Interviewer: The surface this nanobody covers includes a helical face with aromatic and acidic side chains, flanked by loops. It belongs to an ASCH domain-containing protein from an unclassified Desulfovibrio.

The target sequence is: MILPTISIMQPWPYAIFHLGKDFENRSWRLPPQYDGVPVLIHTGKKVDKPGLMYLNLEAGFTIPSDLPLGGIVGFAVFTIQCGRRRTSDWAAHGLHNWPIVASGELPFHPCKGSLGFFKVSYPHPLPEEVYVNRY

The starting binder is: QVQLVETGGGLVQPGGSLKLSCAASGSISSGGAVGWYRQAPGKQRELVATMYMGGRIKSEDSVKGRFTISRDNAKNTVYLQMNSLKPEDTAVYYCNARTYGQDALDYWGQGTQVTVSS

The two are predicted to dock like this:
């Protein structure tokens, strides 16, 4: 199935799937065409080491040392929702906060990333919520 | 954008107390850390106390038991209660708010002078 995809550096996909991270924070707005649309999460080979140190050492989370890199690791559904959550530890002030209303890990699929949103042909079965929310 | 403004600095005698305030122009729930650093003349800026998500606090050993960081989310304000002040606490105190993630940001205030002298 061909899906829109965005790259996010580890460990932030792990935080989305396992730590309750309910906002993605970017210097740019969520494009309206992706509002409520299932998006694959790609991770490159680069780790956000300051973010990893923050989560693992300073915020007191336990982050696995063997996080997947260089491919598709899951999916998320972002929204441009009017009723934004008011107080989330995951919403960064000074950035555009993209609410995450659904997410999940997927079987790893190695692929190259690109800037912004791009298309990937994902070769594995997808969860029902992805099929129902097809665009 | 976020602006941070420190207040509450001044001249105080050894053994005295001060309470610093850091007012933010918007929410300081940053997905990261908020806290206090200090810089004495001729020294590098050092951590004093930081509050992380989930309320976890990290403090410099020399201030543990004397300084207490706290937060009032309704006022978008972070405090540093400084007790039992010593001459070595003399420095400019900076408020810092930091985010982590894809497009991380790092906000600093202008600083407030604290002078501990008899």
């Amino acid at each position: 199935m061909i899906l829109p995809t965005i790259s996010i550096m580890q460990p932030w996909p792990y935080a989305i799937f396992h730590l309750g991270k309910d906002f993605e924070n970017r210097s740019w707005r969520l494009p309206p065409q992706y509002d409520g649309v299932p998006v694959l999460i790609h991770t490159g080979k680069k780790v956000d080491k300051p973010g990893l140190m923050y989560l693992n050492l300073e915020a007191g989370f336990t982050i696995p040392s063997d996080l997947p890199l260089g491919g598709i690791v899951g999916f998320a559904v972002f929204t441009i929702q009017c009723g934004r959550r008011r107080t989330s530890d995951w919403a960064a002030h000074g950035l555009h906060n993209w609410p995450i209303v659904a997410s999940g890990e997927l079987p790893f699929h190695p692929c190259k990333g690109s800037l912004g949103f791009f298309k990937v042909s994902y070769p594995h079965p997808l969860p029902e919520e992805v099929y129902v929310n097809r665009y | 954008q976020v602006q941070l403004v420190e207040t509450g600095g001044g001249l105080v005698q050894p053994g005295g107390s001060l309470k610093l305030s850091c007012a933010a122009s918007g929410s300081i729930s940053s997905g990261g850390a908020v806290g206090w650093y200090r810089q004495a003349p001729g020294k590098q800026r050092e951590l004093v106390a930081t509050m992380y998500m989930g309320g976890r606090i990290k403090s410099e050993d020399s201030v543990k038991g004397r300084f207490t960081i706290s937060r009032d989310n309704a006022k978008n304000t972070v405090y540093l209660q400084m007790n039992s002040l010593k001459p070595e606490d003399t420095a400019v105190y900076y408020c810092n708010a930091r985010t982590y993630g894809q497009d991380a940001l790092d906000y600093w205030g202008q600083g407030t002078q604290v002078t501990v002298s008899s």

Numbering runs sequentially along each chain, without an antibody scheme. What kind of evidence do we have?

Designer: The structures and the effects on binding are all computed predictions, not measurements.

Interviewer: The first candidate changes the binder by I28L in CDR1 and G54F in CDR2. What happens?

Designer: I28 has no stable contact, and G54 only grazes target D89. Computed binding goes up, so both changes enter the parent sequence, the best design so far. L28 rests against target H93, and F54 against target F61, D89 and W90. The added packing probably helps, though neither change is tested alone.

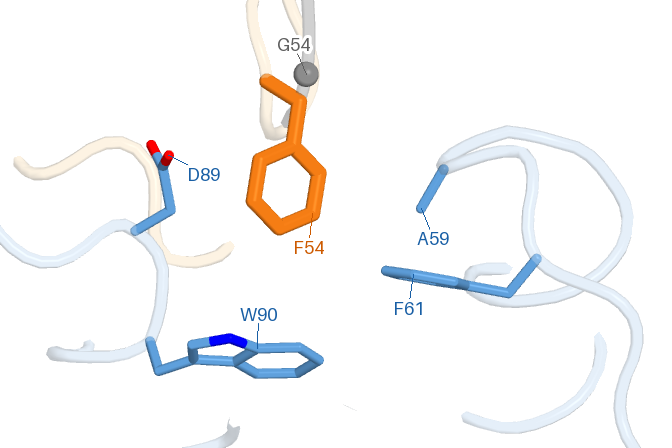
G54F beside target A59, F61, D89 and W90, with the old side chain gray, the new one orange and target residues blue. Dashes in these pictures mark polar contacts in a single prediction; the description keeps to bonds found in a majority of the models.

Interviewer: What about F54R, with L105R in CDR3?

Designer: F54 has the packing just described, and L105 lies against target G94 and L95. The pair is predicted to stabilize the complex and is kept. R54 still touches target F61, hydrogen-bonds to the backbone of A59 and G60, and bonds to D89 through its own backbone. R105 retains target L95. Arginine's mix of long stem and polar tip may suit position 54, but the credit cannot be divided.

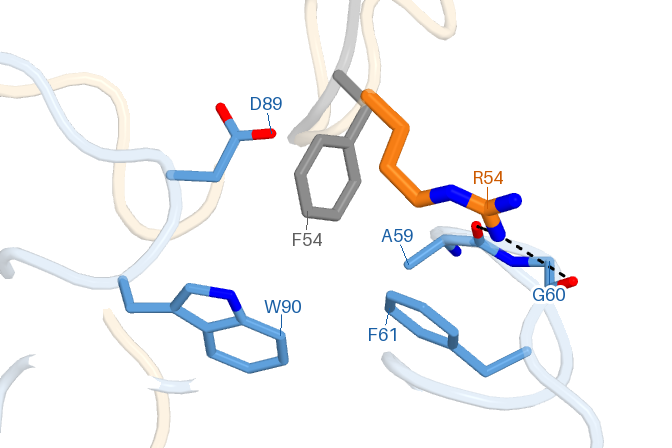
F54R with target A59, G60, F61, D89 and W90.

Interviewer: Next door in CDR2, what does M53Y do?

Designer: M53 nestles among target Y54, A59, F61, D89 and W90, and its backbone bonds to Y54. The change is expected to hurt, so methionine stays. Tyrosine keeps that bond but loses the packing against target Y54, while binder R54 loses contacts with target A59 and F61. A rigid ring probably fits this largely hydrophobic spot less well than a flexible chain.

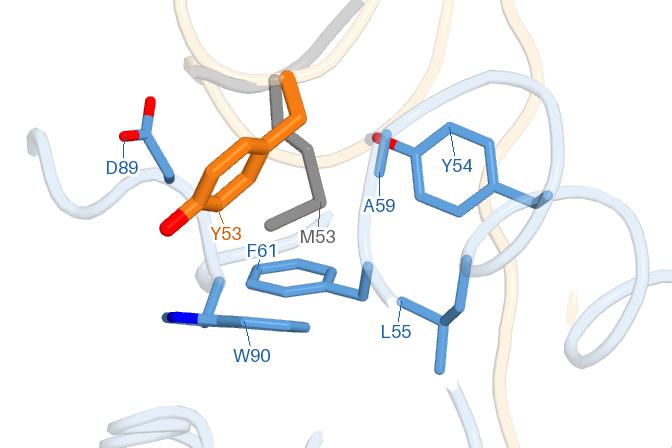
M53Y among target Y54, L55, A59, F61, D89 and W90.

Interviewer: And S30W in CDR1?

Designer: S30 hydrogen-bonds to target D89 and to the backbone of S88 and D89. Computed binding is about level, and the parent sequence stands. W30 merely brushes target D89 and A91, which suggests that the serine's bonds are dispensable.

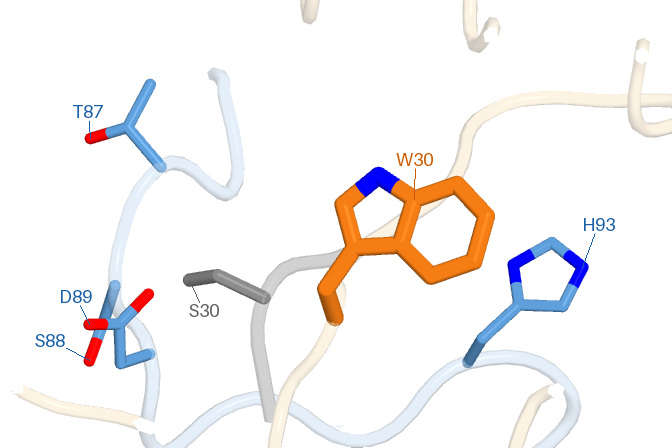
S30W near target T87, S88, D89 and H93.

Interviewer: How does S30K fare with R56Q in CDR2?

Designer: S30 makes those same bonds, while R56 lies against target E58 and A59 and bonds to the E58 backbone. This candidate is inferior by the score and is dropped. K30 touches target D89 without bonding, Q56 bonds to the backbone of target A59, and binder M53 loses packing against target Y54 and A59. CDR2 may sit less snugly, through either change.

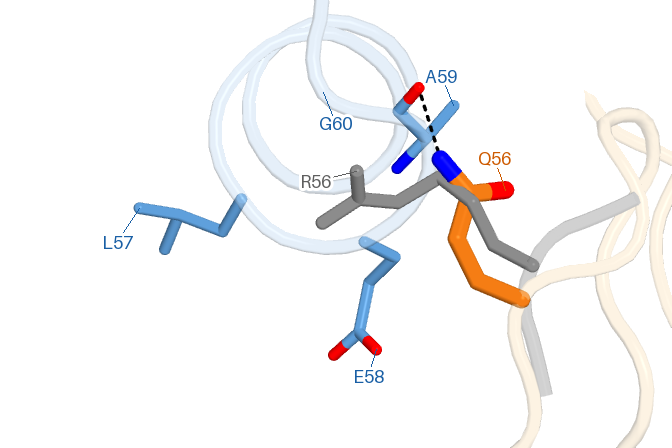
R56Q beside target L57, E58, A59 and G60.

Interviewer: What of Y100D with Y107W, both in CDR3?

Designer: Y100 sits against target W12, G51 and Y54, whereas Y107 skims target H93 and G94. Computed binding goes down sharply, and neither is kept. The binder cannot be placed reliably, so new contacts are unknown. Putting a charge against aromatic neighbors is a plausible cause, though Y107W may contribute.

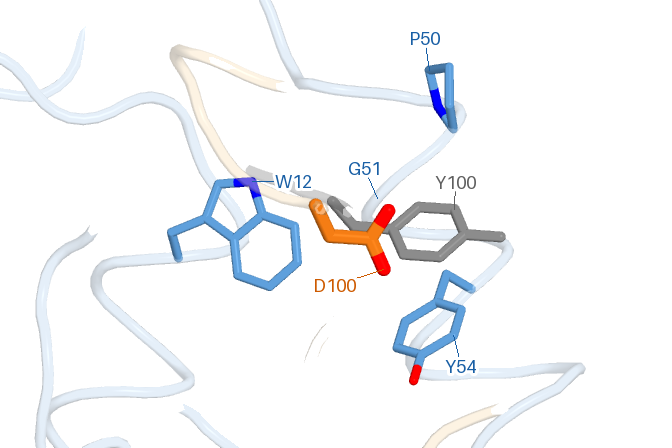
Y100D with target W12, P50, G51 and Y54.

Interviewer: Suppose G31F in CDR1 accompanies M53Y?

Designer: G31 shares a backbone hydrogen bond with target A91, and M53 fills its spot among target Y54, F61 and W90. The pair is predicted to destabilize the complex greatly and is discarded. F31 hardly reaches target H93, Y53 packs only against target D89, and binder S29 loses bonds to the backbone of target A91 and H93. The drop exceeds that for M53Y alone, so a ring at position 31 probably adds a clash.

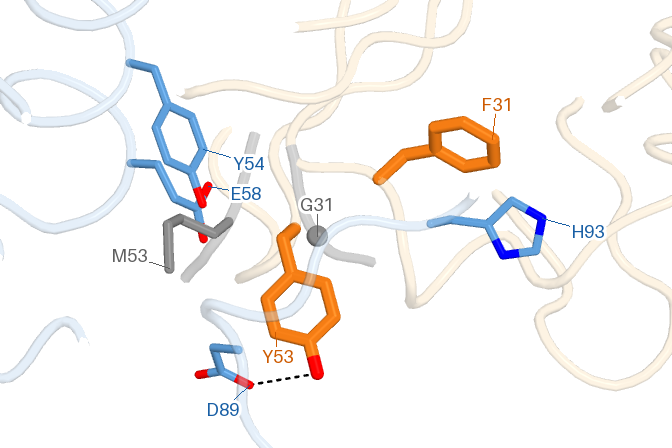
M53Y and G31F near target Y54, E58, D89 and H93, with the old binder laid onto the new pose.

Interviewer: What does A33P do in CDR1?

Designer: A33 makes only glancing contact with target Y54 and H93. Proline is predicted to boost binding and joins the parent sequence. It packs against target Y54, and its backbone bonds to H93. Nearby bonds rearrange: binder G31 leaves target A91 and replaces binder G32 in bonding to target Y54, while binder Q1 gains a backbone bond with target G94. Proline may both fill space and stiffen the loop.

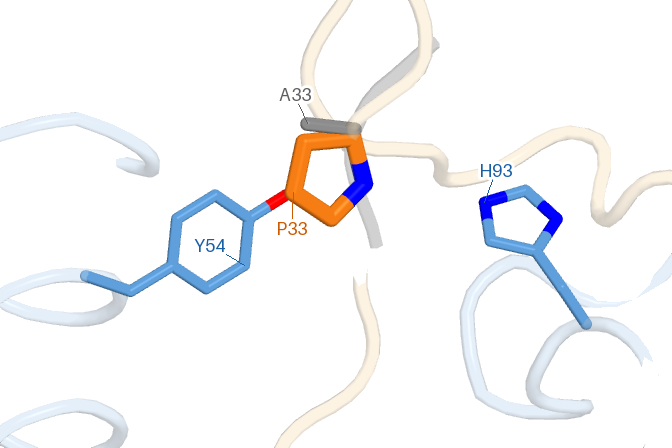
A33P with target Y54 and H93.

Interviewer: On that parent sequence, how about M53Y with Y100F?

Designer: M53 has its usual neighbors, and Y100 contacts target W12, P50, G51 and Y54. Computed binding goes down, so neither carries forward. F100 preserves the ring's contacts, but Y53 again loses packing against target Y54, and binder R54 loses its bonds to target A59 and G60. Given its earlier result alone, M53Y is a plausible cause, though Y100F may contribute.

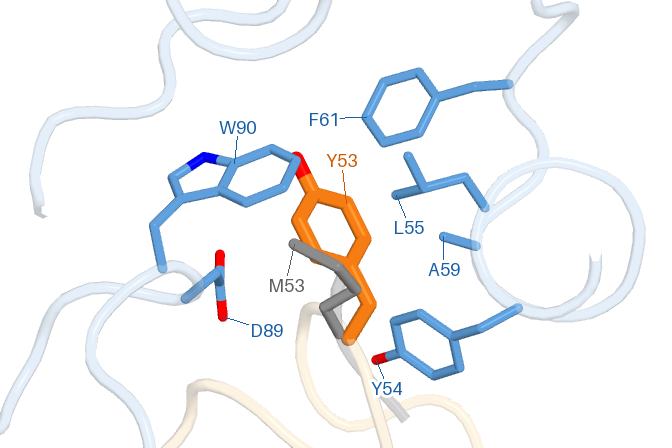
M53Y surrounded by target Y54, L55, A59, F61, D89 and W90.

Interviewer: And G101D in CDR3?

Designer: The G101 backbone hydrogen-bonds to target D48. Aspartate is expected to hurt badly, and glycine stays. D101 forms a salt bridge with target K21 and a hydrogen bond with N25, but lies near the like-charged E24. The bond to target D48 disappears, as does binder Y100's contact with target G51. The new pairings apparently cannot repay the repulsion and a disturbed loop.

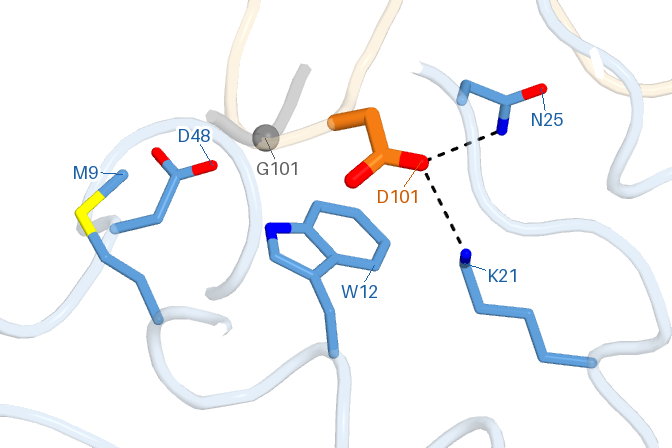
G101D among target M9, W12, K21, N25 and D48.

Interviewer: What happens with V34S in CDR1 plus Y100F?

Designer: V34 scarcely meets target H93, and Y100 occupies its patch by target W12. The candidate is inferior by the score and is set aside. S34 has no lasting contact, and F100 keeps the same partners. Binder S29 loses packing against target A92 and H93, and binder G31 its bond to target Y54. Valine may support CDR1 from within, although losing the tyrosine hydroxyl could also matter.

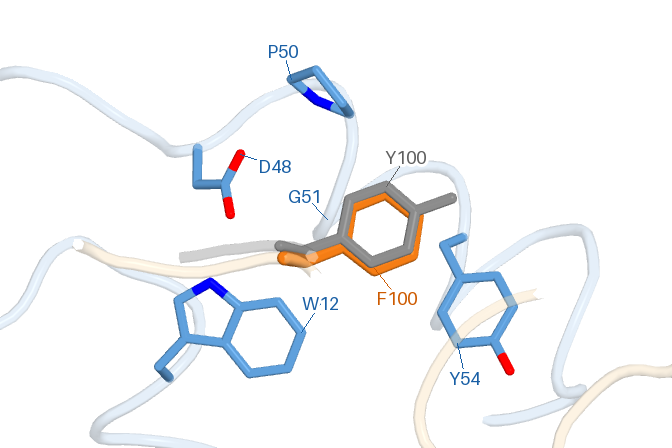
Y100F beside target W12, D48, P50, G51 and Y54.

Interviewer: How does G101R compare with the parent sequence?

Designer: It replaces the glycine whose backbone bonds to target D48. It is predicted to diminish binding severely and is not kept. No dependable arrangement of the complex emerges. Since both charges fare poorly here, the position probably needs glycine's small size or backbone freedom.

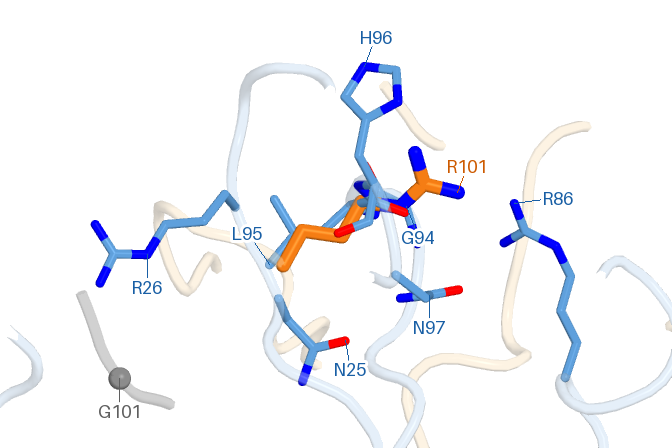
G101R laid onto the earlier design's pose, near target N25, R26, R86, G94, L95, H96 and N97.

Interviewer: What about P33K with R56T?

Designer: P33 engages target Y54 and H93, and R56 now rests on target A59. Computed binding goes down steeply, leaving the parent sequence in place. K33 still touches target Y54 and gains a salt bridge with E58, which T56 only grazes. However, position 33 no longer bonds to target H93, and binder S29 loses its packing there. A looser hold on that loop may outweigh the salt bridge, though either change could be responsible.

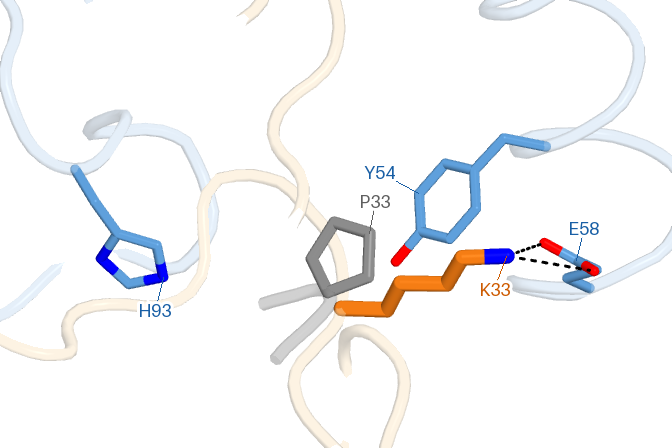
P33K with target Y54, E58 and H93.

Interviewer: And the binder's S27N, in CDR1, with R105K?

Designer: Binder S27 lightly touches target H93 and G94, and R105 leans on target L95. The candidate is roughly equal by the score and is not adopted. N27 reaches target R85 and bonds to the G94 backbone, while K105 keeps target L95. The contacts do not explain why the extra bonds bring no gain.

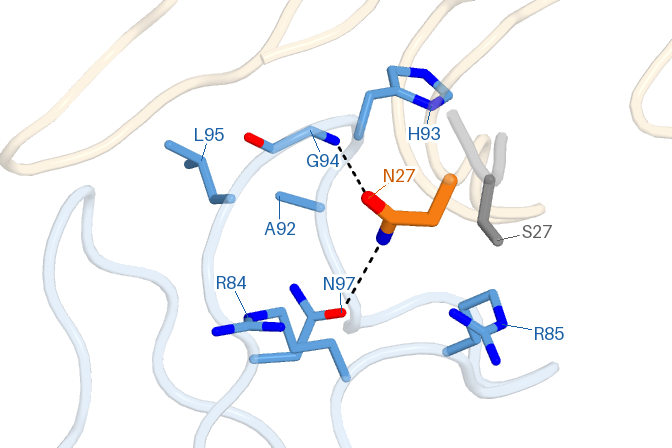
Binder S27N near target R84, R85, A92, H93, G94, L95 and N97.

Interviewer: How does V34I fare together with G101R?

Designer: V34 is in faint contact with target H93, and G101 makes its backbone bond to target D48. This candidate is far inferior by the score, so both changes are dropped. The binder's position is too uncertain to assign contacts. G101R alone causes a large drop too, so it probably accounts for this one, and V34I does not rescue it.

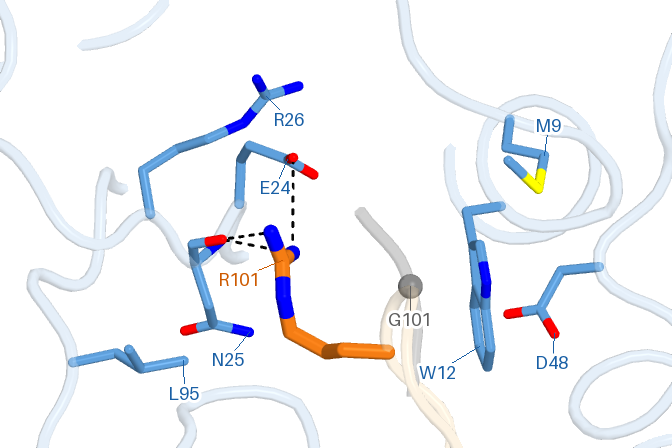
G101R with target M9, W12, E24, N25, R26, D48 and L95.

Interviewer: What does S30Y do?

Designer: S30 hydrogen-bonds to target D89. Tyrosine is expected neither to help nor to hurt appreciably, so serine remains. Y30 lies against target T87 and D89. As with tryptophan, there seems to be room for a ring here but little to gain from one.

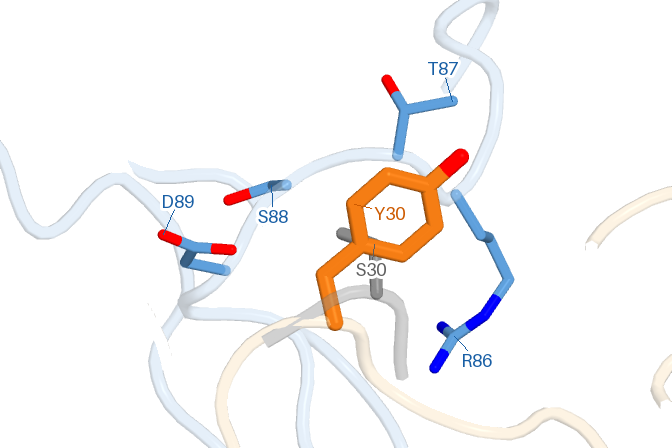
S30Y beside target R86, T87, S88 and D89.

Interviewer: Which design is best overall?

Designer: It is the parent sequence reached with A33P, which differs from the start by I28L, A33P, G54R and L105R. It is far superior to the starting binder by the score, and its interface is predicted with confidence.

Its sequence is: QVQLVETGGGLVQPGGSLKLSCAASGSLSSGGPVGWYRQAPGKQRELVATMYMRGRIKSEDSVKGRFTISRDNAKNTVYLQMNSLKPEDTAVYYCNARTYGQDARDYWGQGTQVTVSS

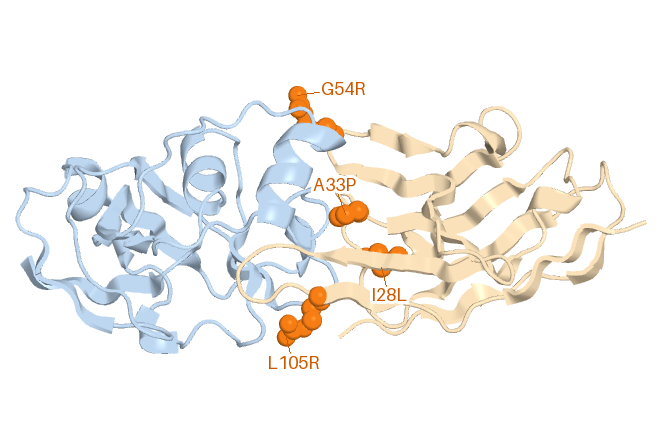
The whole final complex, with the target pale blue, the binder pale orange and the side chains that differ from the start as orange spheres.

Interviewer: What does this target want from a binder?

Designer: The predictions favor contact from all three CDRs. In CDR1, they favor proline at 33, engaging target Y54 and H93, with L28 and S29 also lying against H93. Glycine at 31 and valine at 34 seem worth keeping, though their replacements appear only alongside other changes. Position 30 tolerates large rings.

In CDR2, they favor flexible methionine over tyrosine at 53, among target Y54, F61 and W90. The best design has arginine at 54, bonding to the backbone of target A59 and G60, and keeps arginine at 56, while binder K58 forms a salt bridge with target E58.

In CDR3, they favor keeping tyrosine at 100, against target W12 and Y54, and especially glycine at 101, beside target D48. Binder Q102 and D103 add hydrogen bonds but are never varied, and arginine or lysine at 105 can rest on target L95.

The predictions argue against a charged side chain at 101, and probably against aspartate at 100, a ring at 31 or lysine at 33. A new salt bridge is not expected to help when it costs the loops their close fit.